The target was the SH2 domain of human tyrosine-protein kinase CSK, an enzyme that restrains the Src family of kinases. The site comprised a stretch of β-strand and neighbouring loops rich in acidic side chains.

The target sequence was: WFHGKITREQAERLLYPPETGLFLVRESTNYPGDYTLCVSCDGKVEHYRIMYHASKLSIDEEVYFENLMQLVEHYTSDADGLCTRLIKPK

The binder, a 124-residue nanobody, began as: EVQLLESGGGEVQPGGSLRLSCAASGFTFSTASMSWYRQAPGKQREWVSTIRVGRPPEYAESVKGRFTISRDNAKNTLYLQMSSLRAEDTAVYYCARVRIIYRDGRWVVGQPVWGQGTLVTVKP

The two are predicted to dock like this:
């Protein structure tokens, strides 16, 4: 599910055809050093910023993860504010 | 599975008081931001109050000074103390787990988890 340096538009093409819970993670183009969680919901792709702070990752600055694997595991089990749980990696 | 169960609703006269409770399960309650919403018949669901970990509680202008949100992390329970109730407070009250997340270039309210609701009726 990690695609590295791809653009927002490339991520949206990879998540086509749309299927709720289809997802990937990319490096952020707007916030160098951060990541973006891209999730397909209801026929559109939502882009969540994964903020990198003090060697930890967070989408909400309340729940923190040591790495992207732990982040993906959490949101696979509990949507916890996302539009849907993560269901299928691309 | 995340579950939220509201209780404590009922009928009261204007100026009366009620305390709503919300029992939470299926997630780590102590780290979650929690909210109350309400929906009057024929109207859209509206925000009432939010309590975030480590931050002061927040209230809608229509309830400031009359309602108090609180939580008991040992009991996994969210509360709403309602005072000076008015007819306009008549609604189904919903407990919600909410996150504020950064999406598409801005901070937004993420998708909430909702309880089933408890009815509060303030008689005329």
């Amino acid at each position: 599910w990690f695609h590295g340096k791809i653009t927002r538009e490339q991520a949206e093409r990879l998540l086509y055809p749309p299927e709720t819970g289809l997802f990937l993670v990319r490096e952020s183009t707007n916030y160098p050093g951060d990541y973006t969680l891209c999730v397909s919901c209801d026929g559109k792709v939502e882009h969540y910023r994964i903020m990198y702070h003090a060697s930890k990752l967070s989408i909400d600055e309340e729940v923190y993860f040591e790495n992207l694997m732990q982040l993906v595991e959490h949101y696979t089990s509990d949507a916890d504010g996302l539009c849907t749980r993560l269901i299928k990696p691309k | 599975e995340v579950q939220l169960l509201e209780s404590g609703g009922g009928e009261v006269q204007p100026g009366g008081s009620l305390r709503l409770s919300c029992a939470a399960s299926g997630f780590t309650f102590s780290t979650a931001s929690m909210s109350w919403y309400r929906q009057a018949p024929g109207k859209q669901r509206e925000w009432v109050s939010t309590i975030r970990v480590g931050r002061p509680p927040e209230y809608a202008e229509s309830v400031k000074g009359r309602f108090t949100i609180s939580r008991d992390n040992a009991k996994n329970t969210l509360y709403l103390q309602m005072s000076s109730l008015r007819a306009e407070d008549t609604a189904v009250y919903y407990c919600a787990r909410v996150r504020i997340i950064y999406r598409d270039g801005r901070w937004v309210v993420g998708q909430p988890v909702w309880g089933q609701g408890t009815l509060v009726t303030v008689k005329p």

Residues were numbered sequentially along each chain, without an antibody numbering scheme. All structures were computer models, and effects on binding were predicted from them rather than measured.

In the starting model, the binder's CDR3 followed the target strand, with Tyr102 and Asp104 making backbone hydrogen bonds to target Arg49 and His47. Binder Arg97 and Arg99 formed salt bridges with the acidic loops, while Ser33 in CDR1 and Arg52 in CDR2 engaged target Glu62. Each round modified the best design so far, the incumbent.

The first round combined Ala32Ser, Asp104Asn and Gln111Ile, and predicted that the target would be held slightly more tightly should they be adopted. In CDR3, Asn104 gave up the aspartate's salt bridge to target Arg8, kept the backbone pairing with His47, and added hydrogen bonds to Glu46 and the His47 backbone. Ile111 preserved a backbone bond to target Gly81 and added packing against Cys83. Position 32 in CDR1 made no lasting contact in either form. The small gain could not be assigned to any one replacement, and all three were carried forward.

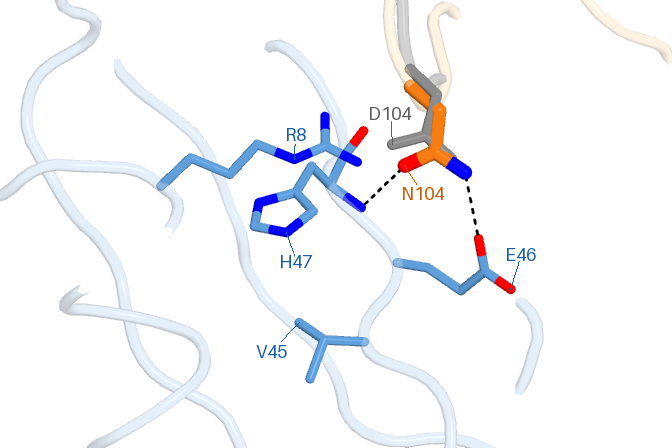
Asp104Asn is shown with target Arg8, Glu46 and His47, with the old side chain in gray, the new one in orange and target residues in blue. Each close-up shows one of several predicted models, with close polar atoms joined by dashes; the discussion ignores those that don't recur across predictions.

With Arg97Tyr, in round two, the binder was expected to bind far less tightly. This CDR3 arginine had formed salt bridges to target Asp78 and Asp80, and the variant could not be placed reliably on the target. A neutral aromatic ring was presumably a poor substitute for a cation beside two carboxylates.

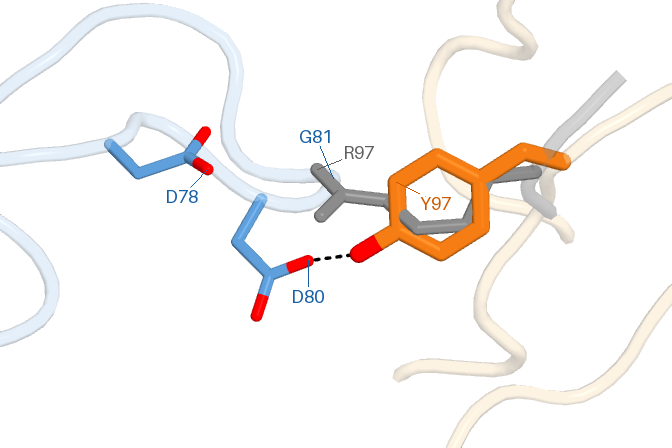
Arg97Tyr is shown with target Asp78, Asp80 and Gly81.

Carrying Arg99Asn, the binder of round three was predicted to bind better than the incumbent. The CDR3 arginine had paired with target Asp60, Glu62 and Asp80. Asparagine instead lay against Asp60 and hydrogen-bonded to it and to the Asp80 backbone. A compact amide apparently fitted between these loops well enough to offset the lost salt bridges, and the variant became the incumbent.

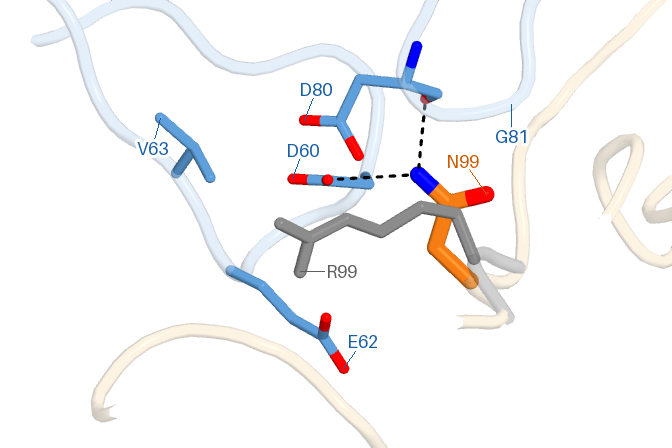
Arg99Asn is shown among target Asp60, Glu62, Asp80 and Gly81.

Round four joined Asn99Arg, Ile101Leu and Ile111Gln, and next to the incumbent this variant was computed to bind about equally well. Arg99 recovered its salt bridges, Leu101 exchanged packing against target Tyr48 for Gly81, and Gln111 lacked the contact with Cys83. The contacts did not explain why restoring arginine carried no net cost in this company. The incumbent was retained.

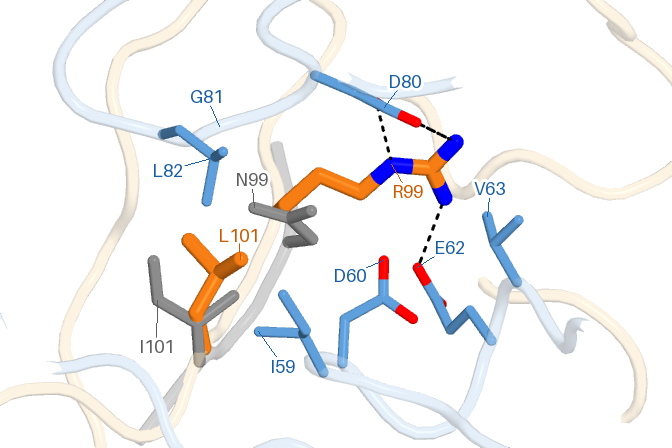
Asn99Arg and Ile101Leu are shown with target Ile59, Asp60, Glu62, Asp80 and Gly81.

With Gly110Leu, in round five, the modelled association seemed to deteriorate sharply. The CDR3 glycine had only grazed target Gly81, yet the leucine variant yielded no trustworthy binding geometry. The position may have lacked room for a side chain, or the loop may have needed backbone angles that glycine adopts most easily.

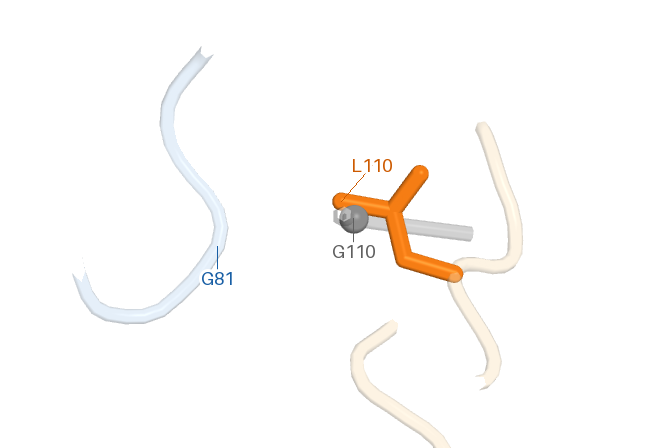
Gly110Leu is shown beside target Gly81.

The Ile101Leu variant of round six was predicted to bind about as tightly as the incumbent. Leucine kept the isoleucine's packing against target Tyr48, Ile59 and Asp60 and also reached Gly81 and Leu82, but binder Tyr102 lost its contacts with target Tyr31. Gains and losses may have cancelled, and isoleucine stayed.

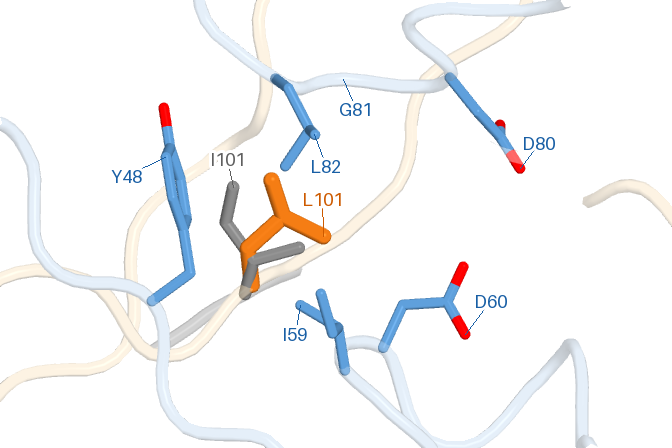
Ile101Leu is shown with target Tyr48, Ile59, Asp60, Gly81 and Leu82.

Were Asn99Tyr adopted, round seven predicted, the target would be held much more weakly. Tyrosine rested against target Asp80 and Gly81 but made neither of the asparagine's hydrogen bonds. Binder Arg97 also left target Asp78 and Asp80 for Glu62. Unlike asparagine or arginine, the ring offered Asp60 no polar partner, and its rigid bulk probably disturbed the neighbouring salt bridges.

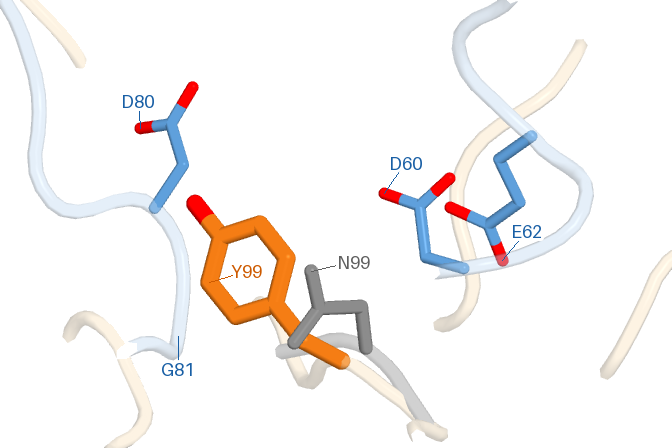
Asn99Tyr is shown among target Asp60, Glu62, Asp80 and Gly81.

With Ile111Gln alone, in round eight, the binder was expected to bind about as tightly as before. Glutamine packed against target Gly81 instead of Cys83, and the backbone bond to Gly81 persisted. That bond, available to either residue, plausibly mattered more than the side chain. Ile111 was kept.

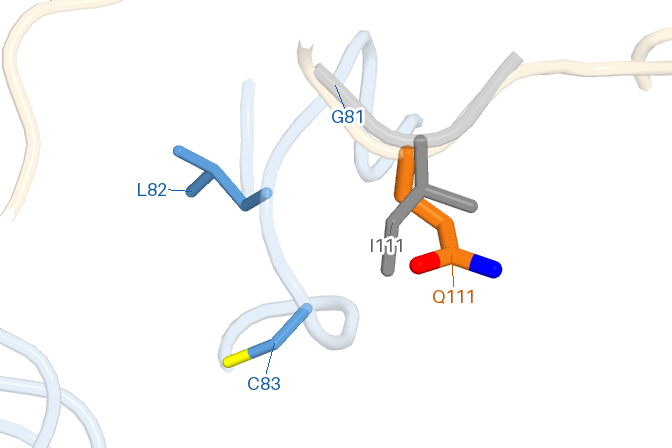
Ile111Gln is shown with target Gly81, Leu82 and Cys83.

Carrying Arg52Gly, the binder of round nine was modelled as binding like the incumbent. By then this CDR2 arginine only brushed target Glu62, and glycine made no steady contact. Elsewhere, binder Val2 gained contacts with target Asp78 and binder Thr31 with the Glu62 backbone, while Arg97 lost its bridge to Asp78 and Ile111 its packing against Cys83. Arg52 appeared dispensable, although the replacement was not adopted.

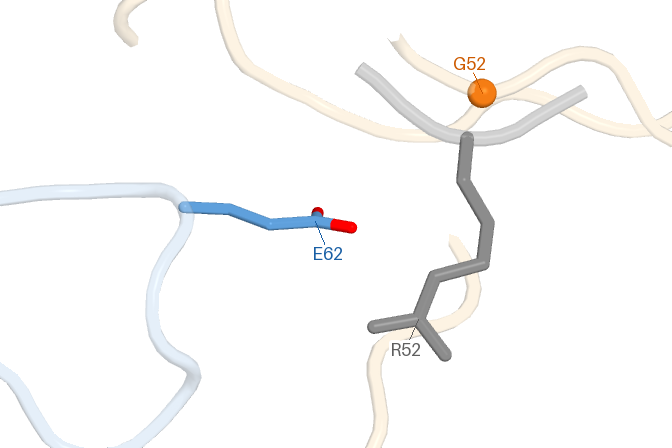
Arg52Gly is shown with target Glu62.

Next to the incumbent, the Arg97Asn variant of round ten was predicted to bind far worse. With the partner of target Asp78 and Asp80 removed, no credible arrangement of the complex emerged. The amide that had served at position 99 did not serve here, suggesting a need for arginine's charge, its reach, or both.

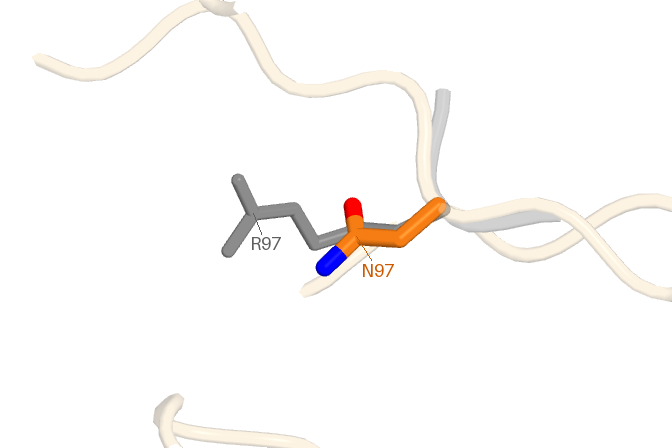
Arg97Asn is shown with the old binder superimposed on the new pose and no target residue drawn.

With Ser33Ala, in round eleven, the computed association seemed to hold. Serine had hydrogen-bonded to target Glu62, and alanine, lacking a hydroxyl, bonded to the same residue through its backbone. One bond may have stood in for the other, and the incumbent was unchanged.

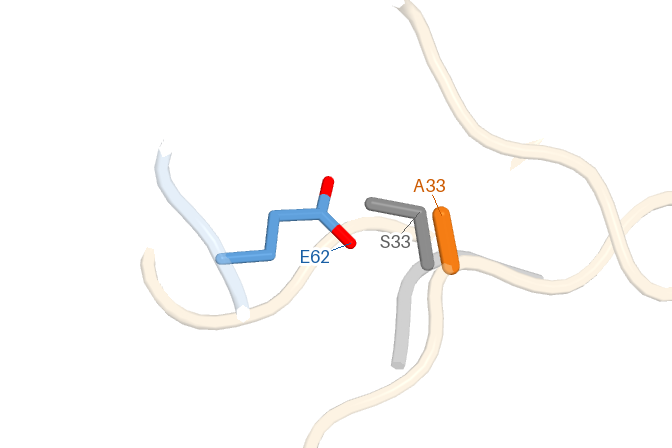
Ser33Ala is shown beside target Glu62.

The round twelve variant, bearing Phe27Asn, Arg97Ile and Arg103Trp, was predicted to bind much less tightly than the incumbent. Phe27 in CDR1 had made only glancing contact with target Asp78, whereas Arg97 had bridged Asp78 and Asp80, and Arg103 in CDR3 had paired with Glu46 and lain against Tyr48. The variant had no dependable placement. Earlier rounds made the loss of Arg97 a likely cause, but the other replacements could have contributed.

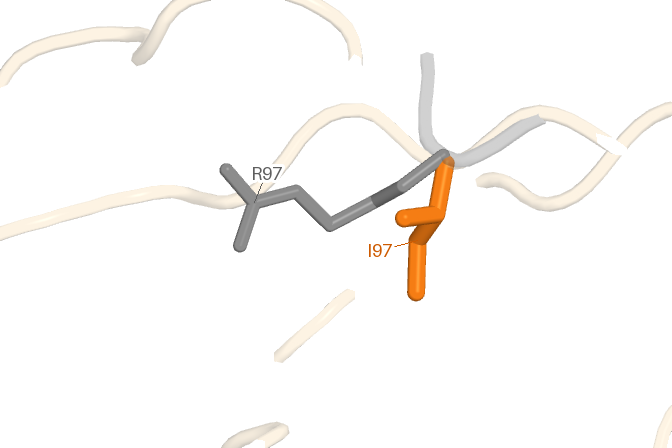
Arg97Ile is shown with the old binder overlaid on the new pose and no target residue drawn.

Should Thr31Arg be adopted, round thirteen predicted, the target would be held about equally tightly. The CDR1 threonine had skimmed target Glu62, and arginine merely skimmed Glu62 and Val63. A positive charge at this margin formed no salt bridge and apparently added little, so Thr31 remained.

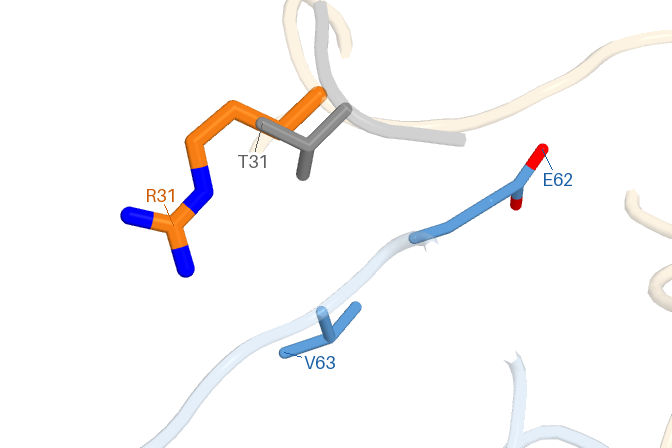
Thr31Arg is shown with target Glu62 and Val63.

With Thr31Glu, Ser33Lys and Asn104Gln, in round fourteen, the binder was expected to bind far less tightly. Thr31 and Ser33 had faced target Glu62, and Asn104 had hydrogen-bonded to Glu46 and His47. The new complex was too uncertain for its contacts to be read. Charge repulsion at position 31, crowding at 33 and an overlong amide at 104 were all possible, and could not be separated.

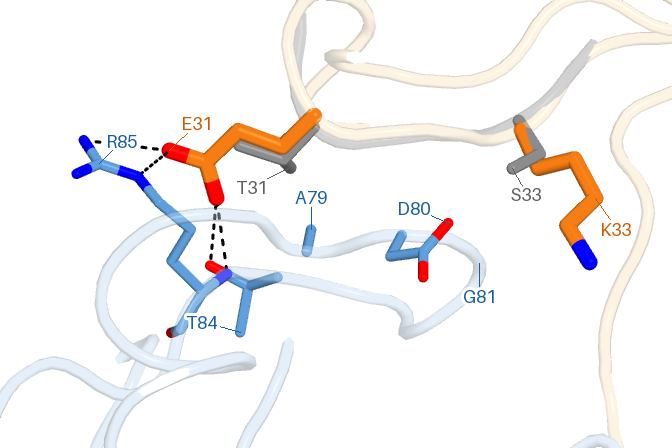
Thr31Glu and Ser33Lys are shown with target Ala79, Asp80, Gly81, Thr84 and Arg85, with the old binder superimposed on the new pose.

Carrying Arg103Lys, the binder of round fifteen was computed to bind worse than the incumbent. Lysine kept both the salt bridge to target Glu46 and the packing against Tyr48, and added packing against Glu46. The contacts did not account for the decline, though arginine's flat guanidinium group may have suited the aromatic ring better.

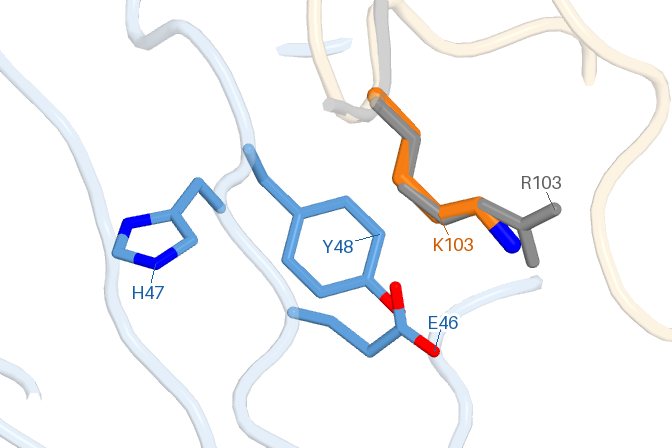
Arg103Lys is shown with target Glu46, His47 and Tyr48.

Next to the incumbent, the Val98Ile variant of round sixteen was predicted to bind better. Valine at this CDR3 position had made no steady contact, and isoleucine scarcely reached target Glu62, so direct contact explained little. The larger side chain may have steadied the loop between Arg97 and Asn99. The replacement was carried forward.

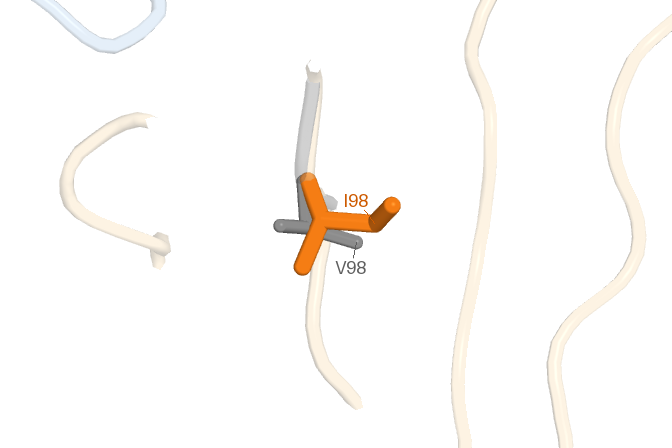
Val98Ile is shown with no target residue drawn.

With Ser33Ala, applied to this new incumbent in round seventeen, the modelled association seemed to deteriorate. Serine now held target Glu62 through both its backbone and its hydroxyl, and alanine kept only the backbone bond. What had been an exchange of bonds in round eleven had become a net loss, which probably explained the different outcome. Serine was retained.

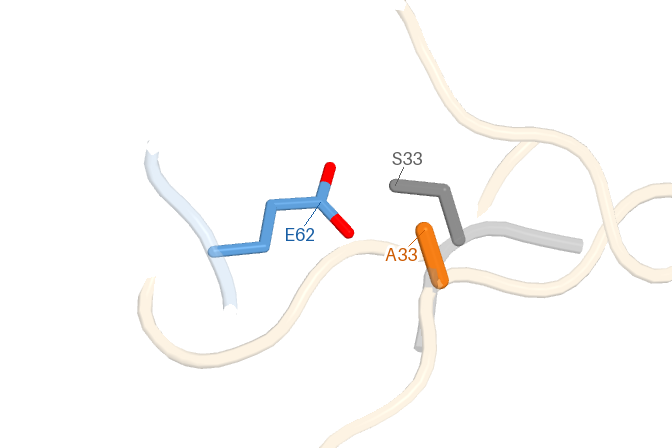
Ser33Ala is shown with target Glu62.

The best design overall was that of round sixteen, carrying Ala32Ser, Val98Ile, Arg99Asn, Asp104Asn and Gln111Ile. It was predicted to bind far better than the starting nanobody, and its interface was modelled with moderate confidence.

Its sequence was: EVQLLESGGGEVQPGGSLRLSCAASGFTFSTSSMSWYRQAPGKQREWVSTIRVGRPPEYAESVKGRFTISRDNAKNTLYLQMSSLRAEDTAVYYCARINIIYRNGRWVVGIPVWGQGTLVTVKP

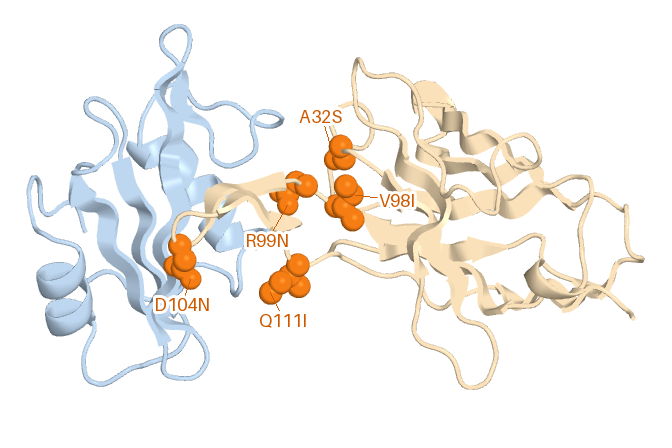
The final complex is shown with the target in pale blue, the binder in pale orange and the side chains that differ from the start as orange spheres.

The predictions favoured a binder whose CDR3 paired its backbone with target Arg49, His47 and Gly81 through positions 102, 104 and 111, and whose side chains met the acidic loops selectively. They called for arginine at 97 opposite target Asp78 and Asp80, a polar partner for Asp60 at 99, preferably asparagine, and serine at 33 for Glu62. They also preferred isoleucine to valine at 98 and arginine to lysine at 103, against target Tyr48. Binder Tyr102 and Trp107 supplied aromatic packing against target Tyr31 and Met51 but were never varied, and Asn104 was never tested alone.

Position 101 accepted isoleucine or leucine, 111 accepted isoleucine or glutamine, and single replacements at 31 and 52 made little difference. The predictions argued most strongly against a neutral residue at 97, an aromatic ring at 99 and bulk in place of Gly110. Even on this acidic surface, positive charge appeared to help only where it was well placed.